The target was a nucleotide-binding universal stress protein of the UspA family from Sodalis, with the sequence: MAAIKQVLIAYDDSDCAKQALGFACEFVRRFDARLHIVSVCQLPQFGSGTATEMIIENARGIYGKFFDGLKDNPAYRDMDLVKQMEIGNPAEMILHYAESHKIDHIIVGHRGFSNIERWLMGSVARQIIDNAGCPVTVIRESSYSAQ

The starting binder was a nanobody (VHH) of 126 residues, numbered sequentially along the chain, with the sequence: QVQLQESGGGLVMTGGSLRLSCAVSGRTSDIYFVAWFRQAPGKEREFVSGMLLRWNFTYSADSVKDRFTISRDKTKNTVYLQMNSLKPEDTAVYYCAADTSSLPYGRFYPSSMDYWGQGTQVTVSS

In silico complex, binder last:
Amino acid sequence: MAAIKQVLIAYDDSDCAKQALGFACEFVRRFDARLHIVSVCQLPQFGSGTATEMIIENARGIYGKFFDGLKDNPAYRDMDLVKQMEIGNPAEMILHYAESHKIDHIIVGHRGFSNIERWLMGSVARQIIDNAGCPVTVIRESSYSAQ
Amino acid sequence: QVQLQESGGGLVMTGGSLRLSCAVSGRTSDIYFVAWFRQAPGKEREFVSGMLLRWNFTYSADSVKDRFTISRDKTKNTVYLQMNSLKPEDTAVYYCAADTSSLPYGRFYPSSMDYWGQGTQVTVSS
């Protein structure tokens, strides 16, 4: 079994992703691994250049605040973190990042921002599971109200 | 150098089906994305459907996503566009195009394609 040293979490600020982030932090501490927190600004398939620029700037604001907040949170302060926003199709960019950075474990939430039923797997998670070159952990929302 | 050759166009009745083929030759290992575009008379060339060759991810314009399917035969270096439930508004010259760039966006526009085929006519009659 290969060593786990480069762990990626795909993060989209959904409730499921926040739970997955909590798991990822515990996971990397136990393996003394680097955690790559990767968010993807999904662009519409078709759109104007101006609309595209506005979408990117909004995503930079949202994820920038999230990334900056990690610096102030004692839970993450001593962790080896890489924080990155990518632009494009979420599954494509996560898979590309994972290959480029030799990620040896991927953590994803069961679903993202979509209003998919709790028991249905999101298309991004499915595409990552189908194509990843390393183990993938899928985090489902807890049926308890996690303690 | 990459060359693209389309085939499979023709005349078909409304509701019918056609399968277009794009034979890819030359330096095929450099190709990241293969796409179909179409151009109706008097209109701009527009994206129809495309495929990332690394992971076989597919993309389709909203107007065709329920009716057209892009697929690939690696052994023949050929990309297919299966067009079902054809409508008169699908009448156009269909072009195969290829992009060797790994850029994550912008590839759904004609200006982003590095190579183009000659086109094949599809005519849907009522």
């Amino acid at each position: 079994m290969a060593a786990i040293k480069q762990v990626l979490i795909a993060y989209d600020d959904s409730d499921c992703a926040k739970q997955a982030l909590g798991f990822a932090c515990e996971f990397v501490r136990r393996f003394d691994a680097r955690l790559h927190i990767v968010s993807v600004c999904q662009l519409p398939q078709f759109g104007s250049g101006t609309a595209t620029e506005m979408i990117i700037e909004n995503a930079r604001g949202i994820y920038g605040k999230f990334f900056d907040g990690l610096k102030d949170n004692p839970a993450y302060r001593d962790m080896d973190l890489v924080k990155q926003m990518e632009i494009g199709n979420p599954a494509e960019m996560i898979l590309h990042y994972a290959e480029s950075h030799k990620i040896d474990h991927i953590i994803v939430g069961h679903r993202g921002f979509s209003n998919i039923e709790r028991w249905l797997m999101g298309s991004v998670a499915r595409q990552i599971i189908d194509n990843a070159g390393c183990p993938v952990t899928v985090i489902r929302e807890s049926s308890y109200s996690a303690q | 150098q990459v060359q693209l050759q389309e085939s499979g166009g023709g005349l078909v009745m409304t509701g019918g089906s056609l399968r277009l083929s794009c034979a890819v030759s030359g330096r095929t290992s450099d190709i990241y994305f293969v796409a179909w575009f179409r151009q109706a008379p008097g209109k701009e060339r527009e994206f129809v459907s495309g495929m990332l060759l690394r992971w076989n991810f597919t993309y389709s314009a909203d107007s065709v996503k329920d009716r057209f399917t892009i697929s690939r035969d690696k052994t023949k270096n050929t990309v297919y566009l299966q067009m079902n439930s054809l409508k008169p508004e699908d009448t156009a010259v269909y072009y195969c195009a290829a992009d060797t760039s790994s850029l994550p966006y912008g590839r759904f526009y004609p200006s982003s394609m590095d190579y183009w085929g000659q086109g094949t006519q599809v005519t849907v009659s009522s």

The site combined a helical surface of the target, bearing A91, E92, L95, H96, E99, Q127 and N131, with the strand residue I87 and loops around Q45 and N89. In the starting model, the binder's CDR2 lay against the helices, CDR1 reached E92, and CDR3 and the framework met the Q45 loop. All structures and binding effects described here were predicted by computation, and none was measured. Each mutant was made from, and compared with, the best design so far, termed the baseline.

The first mutant carried F108N in CDR3, where the phenylalanine had rested against Q45 and F46 of the target. Predicted binding after this edit was weaker. The complex could not be modelled with confidence, but a small polar amide was probably a poor substitute for a ring covering the loop.

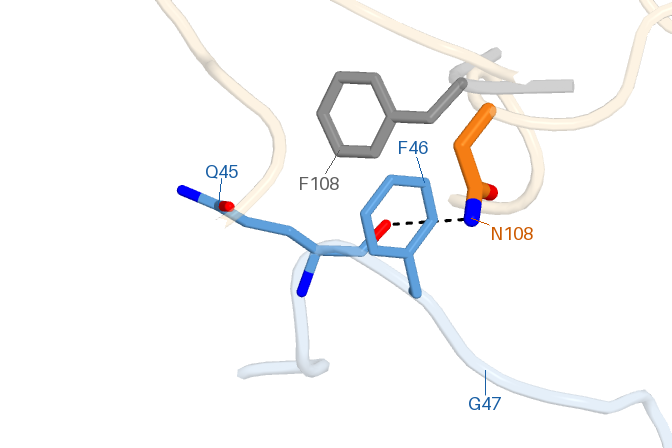
F108N is shown beside target Q45, F46 and G47, with the old side chain in gray, the new one in orange and the target's residues in blue. Here and below, any dashes link polar atoms that lie close in one sampled model; the text follows the consensus of the predictions, so the two can differ.

L52R/F57N/Y105E altered binder L52, which lay against target E92, F57, which covered A91, E92, L95, Q127 and N131, and Y105, which met I87. Relative to the baseline, these edits were predicted to disfavor complex formation. No reliable pose emerged. Polar or charged groups had replaced three packing side chains, a plausible cost that could not be assigned to any one of them.

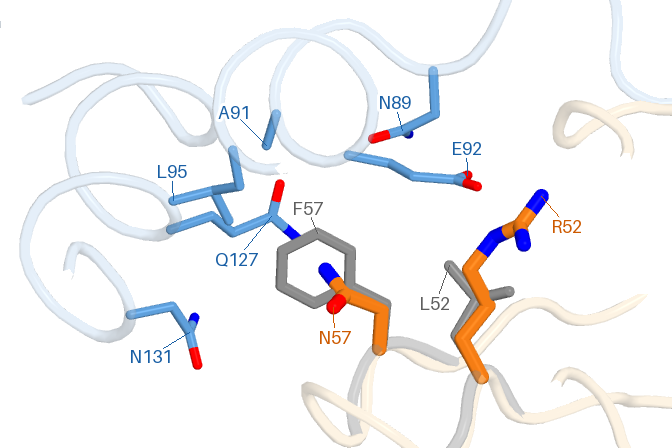
F57N and L52R are laid onto the earlier design's pose, near target A91, E92, L95, Q127 and N131.

F57L changed only the CDR2 ring that spanned the target's helices from A91 to N131. This mutant was expected to bind the target less well. Its placement was uncertain. Since leucine is also nonpolar, hydrophobicity alone appeared insufficient here, and the shape of the side chain may have mattered.

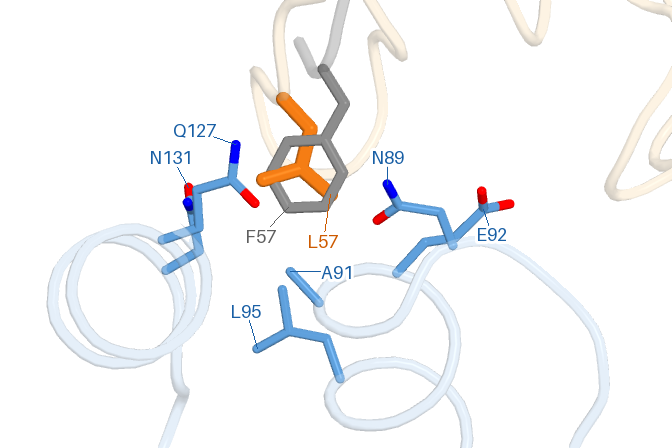
F57L is shown with target A91, E92, L95, Q127 and N131.

In W55F/Y59F/Y105M, the original W55 had contacted target L95, H96 and N131, Y59 had lain on N89 and hydrogen-bonded to E92, and Y105 had met I87. The predicted affinity went down. No dependable model resulted, although the edits were chemically mild. The smaller ring at 55 or the loss of the Y59 hydroxyl, a good donor for a carboxylate, could have been responsible.

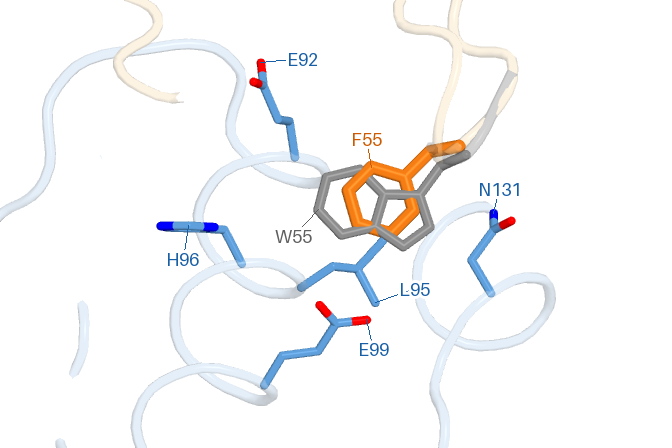
W55F is shown with target E92, L95, H96, E99 and N131.

D99T replaced a CDR3 aspartate of the binder that had no persistent contact with the target. In the predictions, this mutant looked like a better binder than the baseline. The threonine made no persistent contact either, so the interface did not explain the gain. An effect on loop conformation, or on net charge near an acidic site, was conceivable. D99T was carried forward.

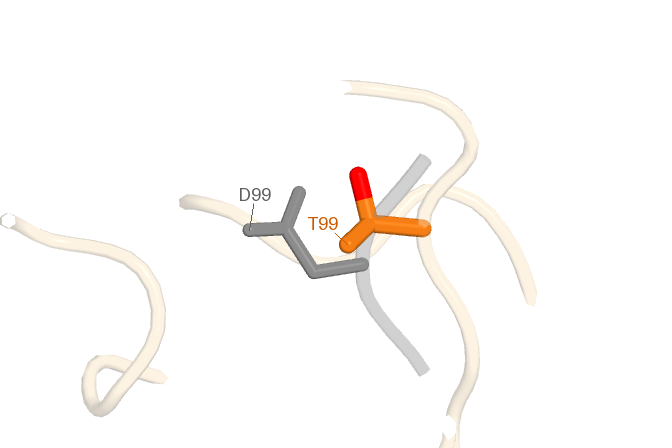
D99T is shown with no target residue close enough to be drawn.

Y32F/R54Y/Y105E involved the hydrogen bond from binder Y32 in CDR1 to target E92, the salt bridge from R54 to target E99, and Y105, which now only grazed L43 and I87. The binder bearing these edits was predicted to underperform the baseline by a wide margin. Its pose was unresolved. Removing partners of both glutamates while adding a negative charge probably suited this acidic surface poorly.

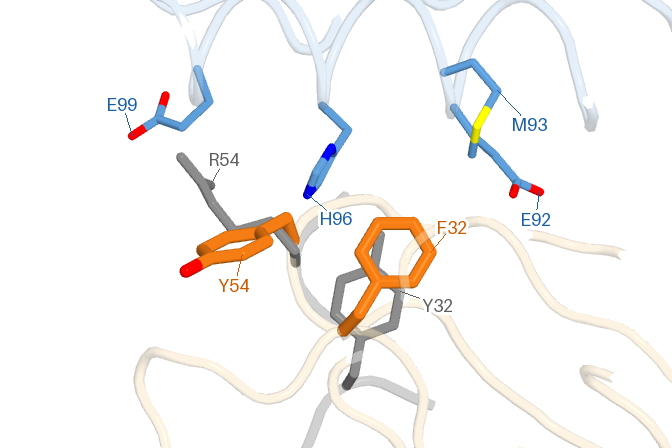
Y32F and R54Y are shown with target E92, M93, H96 and E99.

W55F/T99D/M113L changed the tryptophan lying across target E92, L95, H96 and N131, along with two CDR3 residues that had no lasting contact. Computed binding after these edits was much weaker, and no trustworthy complex was obtained. Restoring the binder's aspartate at 99 undid the earlier favorable edit, so the loss could not be laid on the smaller ring alone.

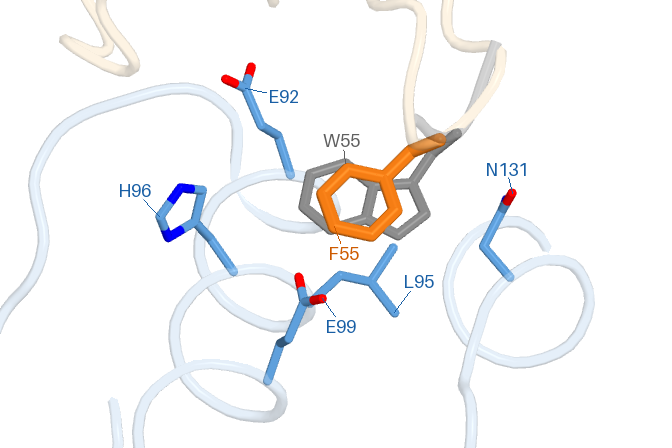
W55F is shown among target E92, L95, H96 and N131.

W55R/F108Y/Y109V altered the same tryptophan, together with F108, which rested on target Q45, and Y109, which lightly brushed G47. In the models, the combination seemed to disfavor complex formation strongly. The new contacts could not be established. Arginine might have complemented the nearby glutamates, but it lacks the broad nonpolar face that tryptophan had offered L95, which made it one possible cause.

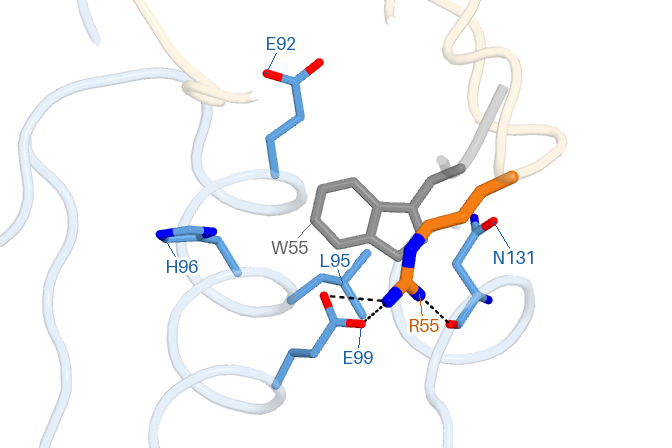
W55R is shown with target E92, L95, H96, E99 and N131.

L52I/F57E/F108L changed the binder residues lying on target E92, on the patch around A91 and L95, and on Q45, respectively. This mutant was predicted to bind far less well and gave no credible pose. F57E was a likely contributor, since it would put a carboxylate on a partly nonpolar patch beside E92, though the loss of the ring at 108 may also have counted.

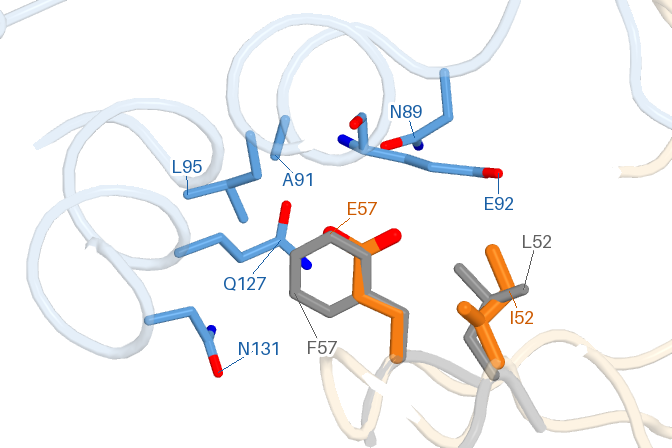
F57E and L52I are laid onto the earlier design's pose, near target A91, E92, L95, Q127 and N131.

R54K/W55R/F108Y replaced the arginine paired with target E99, the neighboring tryptophan on the helices, and the phenylalanine on Q45. The computed affinity fell sharply, and the binder could not be placed reliably. Lysine kept the charge at 54 and tyrosine kept the ring at 108, leaving W55R as the most drastic edit and a reasonable, though unproven, suspect.

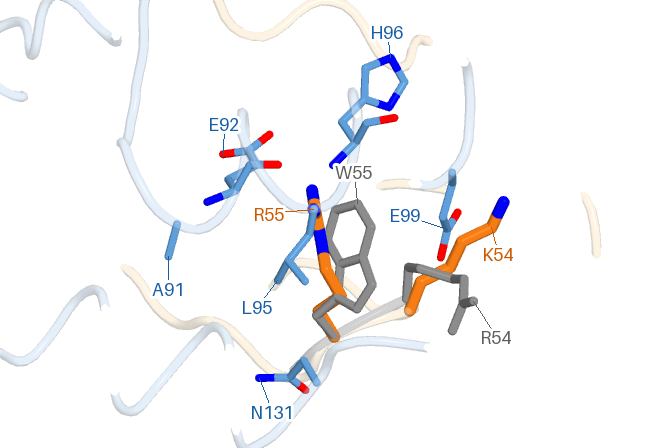
W55R and R54K are laid onto the earlier design's pose, near target E92, L95, H96 and E99.

Y32L/R54Q/F108G acted on the binder's hydrogen bond to target E92, its salt bridge to E99 and its packing against Q45. By prediction, the mutant looked like a far poorer binder than the baseline. No convincing complex formed in the models. A hydroxyl, a positive charge and an entire side chain had gone at once, probably weakening both ends of the interface.

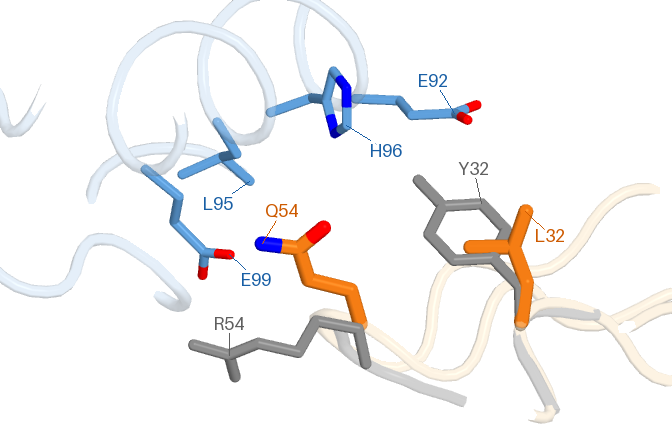
R54Q and Y32L are laid onto the earlier design's pose, near target E92, L95, H96 and E99.

L52P/L103D/F108Y altered the CDR2 leucine against target E92, a CDR3 leucine with no stable contact, and the phenylalanine on Q45. The binder bearing these edits was predicted to outperform the baseline. Y108 lay against both Q45 and F46, while P52 only skimmed E92 and D103 had no lasting partner. Elsewhere, binder S102 gained packing and a hydrogen bond with target H96, and Y105 settled against L43. The loops may have seated better, but no single edit could be credited. Tyrosine was evidently acceptable at 108, which strengthened the suspicion of W55R in the earlier mutants containing both. All three edits were retained.

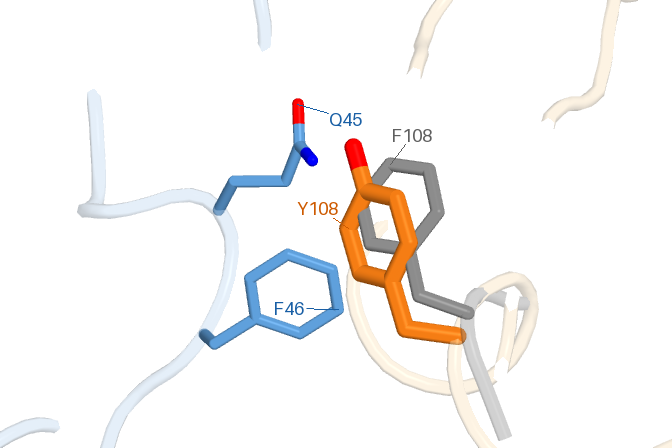
F108Y is shown with target Q45 and F46.

R54P replaced only the CDR2 arginine that formed the salt bridge with target E99. Modelled binding after this edit was weaker. P54 made no sustained contact, and although binder P52 now packed against E92, this did not compensate. The lost charge pair was the simplest explanation, though proline may also have constrained the backbone.

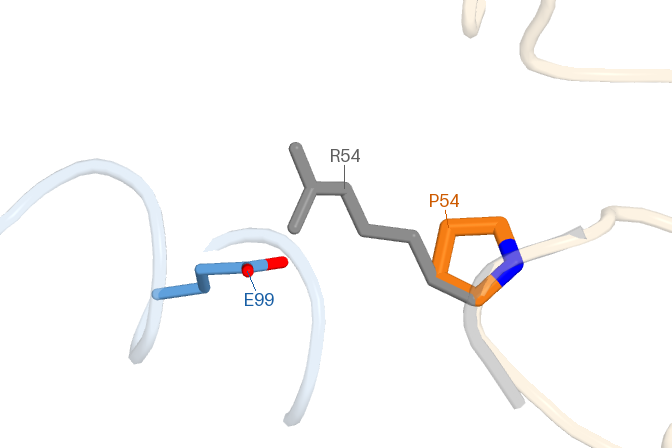
R54P is shown with target E99.

T28I/R54K/Y109V changed the same arginine and two binder residues, in CDR1 and CDR3, that were then making no regular contact. These edits were predicted to leave complex formation essentially unaffected. K54 kept the salt bridge and packed against target E99, while I28 and V109 found no steady partners. Set beside R54P, this suggested that a positive charge at 54 mattered more than arginine itself. The baseline was unchanged.

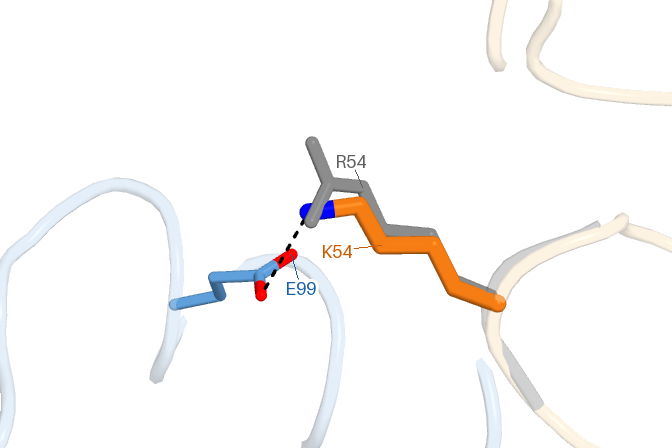
R54K is shown with target E99.

F57I/S102P/Y109V replaced the ring on target A91, E92, L95 and Q127, the serine bonded to H96, and the tyrosine at 109, which had no steady contact. This mutant was expected to bind the target far better. The pose shifted, with I57 touching only A91 and Q127, and neither P102 nor V109 holding a contact. Binder Y32 gained packing on E92, W55 a hydrogen bond to E99, and N56 a backbone hydrogen bond to N131. In exchange, the framework contacts of F47 with target F46 and of S60 with Q45 were lost, as was that of P104 with G88.

A compact, β-branched isoleucine and a stiffer CDR3 may have allowed a better fit on the helices. However, the edits were not separated, and F57L had been unfavorable in the starting design, so a smaller residue at 57 was no general remedy. The three edits entered the baseline.

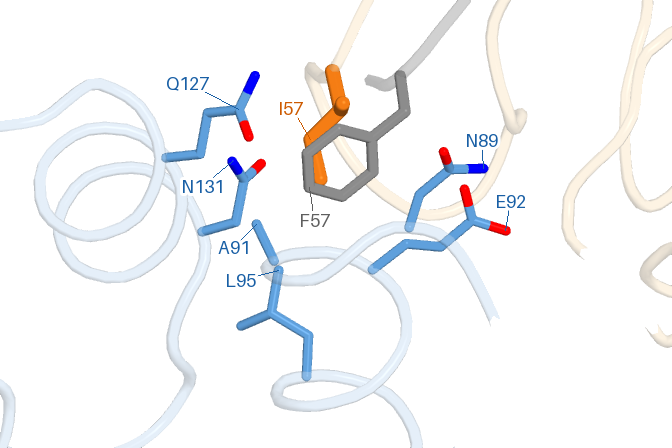
F57I is shown with target N89, A91, E92, L95, Q127 and N131.

Y32E/W55N/Y105F altered the tyrosine bonded to target E92, the tryptophan now spanning E92, L95, H96, E99 and N131, and the tyrosine lying on target L43 and I56. The predicted affinity dropped steeply, and no pose could be trusted. A glutamate facing E92 and the loss of the large indole were likelier causes than the conservative edit at 105.

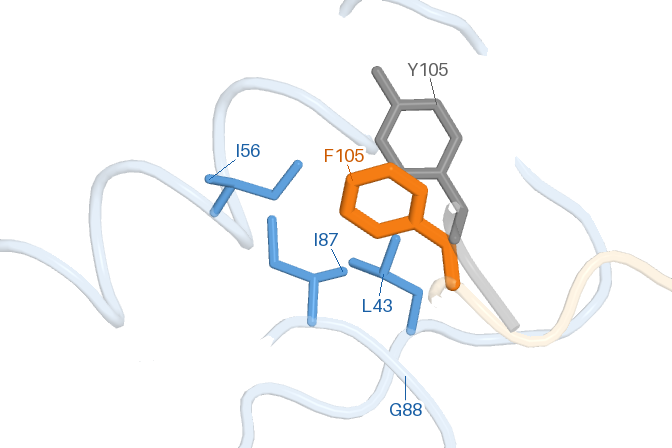
Y105F is laid onto the earlier design's pose, near target L43, I56, I87 and G88.

T28I changed a CDR1 threonine that had no consistent contact with the target. In the predictions, the mutant looked neither better nor worse than the baseline. The isoleucine also lacked a steady partner, as might be expected outside the interface, and the edit was not kept.

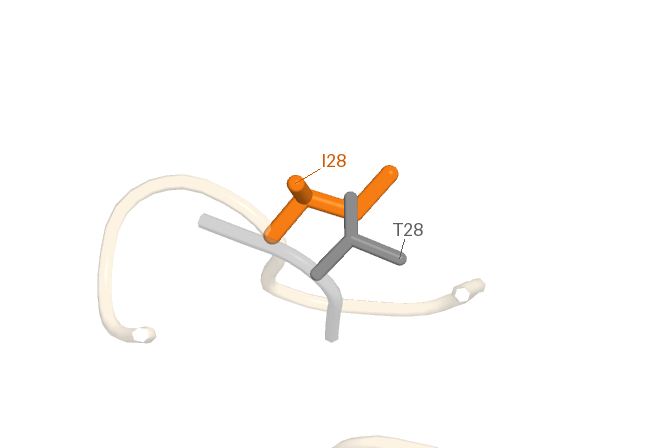
T28I is shown with no target residue near enough to be drawn.

The best design overall carried L52P/F57I/D99T/S102P/L103D/F108Y/Y109V. It was predicted to bind far better than the starting nanobody, with a confidently modelled interface, and its sequence was: QVQLQESGGGLVMTGGSLRLSCAVSGRTSDIYFVAWFRQAPGKEREFVSGMPLRWNITYSADSVKDRFTISRDKTKNTVYLQMNSLKPEDTAVYYCAATTSPDPYGRYVPSSMDYWGQGTQVTVSS

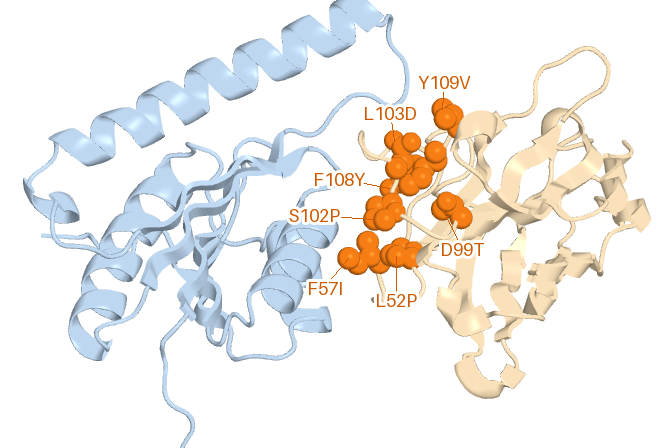
The whole final complex is shown with the target in pale blue, the binder in pale orange and the side chains that differ from the start as orange spheres.

On the target's helices, the predictions favored a binder that satisfied both glutamates and covered the surface around them. Binder Y32 and Y59 supplied hydrogen bonds to E92, and a positive residue at 54, arginine or lysine, paired with E99. W55 provided a broad aromatic face over L95 and H96 and a hydrogen bond to E99. Beside it, the N56 backbone bonded to N131, and the nonpolar I57 fitted against A91 and Q127, although isoleucine was seen only alongside other edits.

Around the target's Q45 loop, the predictions favored an aromatic residue at binder position 108, where tyrosine packed on Q45 and hydrogen-bonded to N89 and, through its backbone, to Q45. Binder Y105 covered target L43 and I56, the G106 backbone bonded to Q45 and N89, and R107 lay along L43 and Q45 while bonding to target T52 and the backbone of P44.

The predictions argued against removing the charge at 54 or the ring at 108, and against leucine at 57 in the starting design. Less directly, because the edits came in combinations, they disfavored replacing Y32, W55 or Y59, or placing acidic side chains near E92. Binder positions without direct contacts still deserved attention, since threonine at 99 improved predicted binding with no steady contact of its own.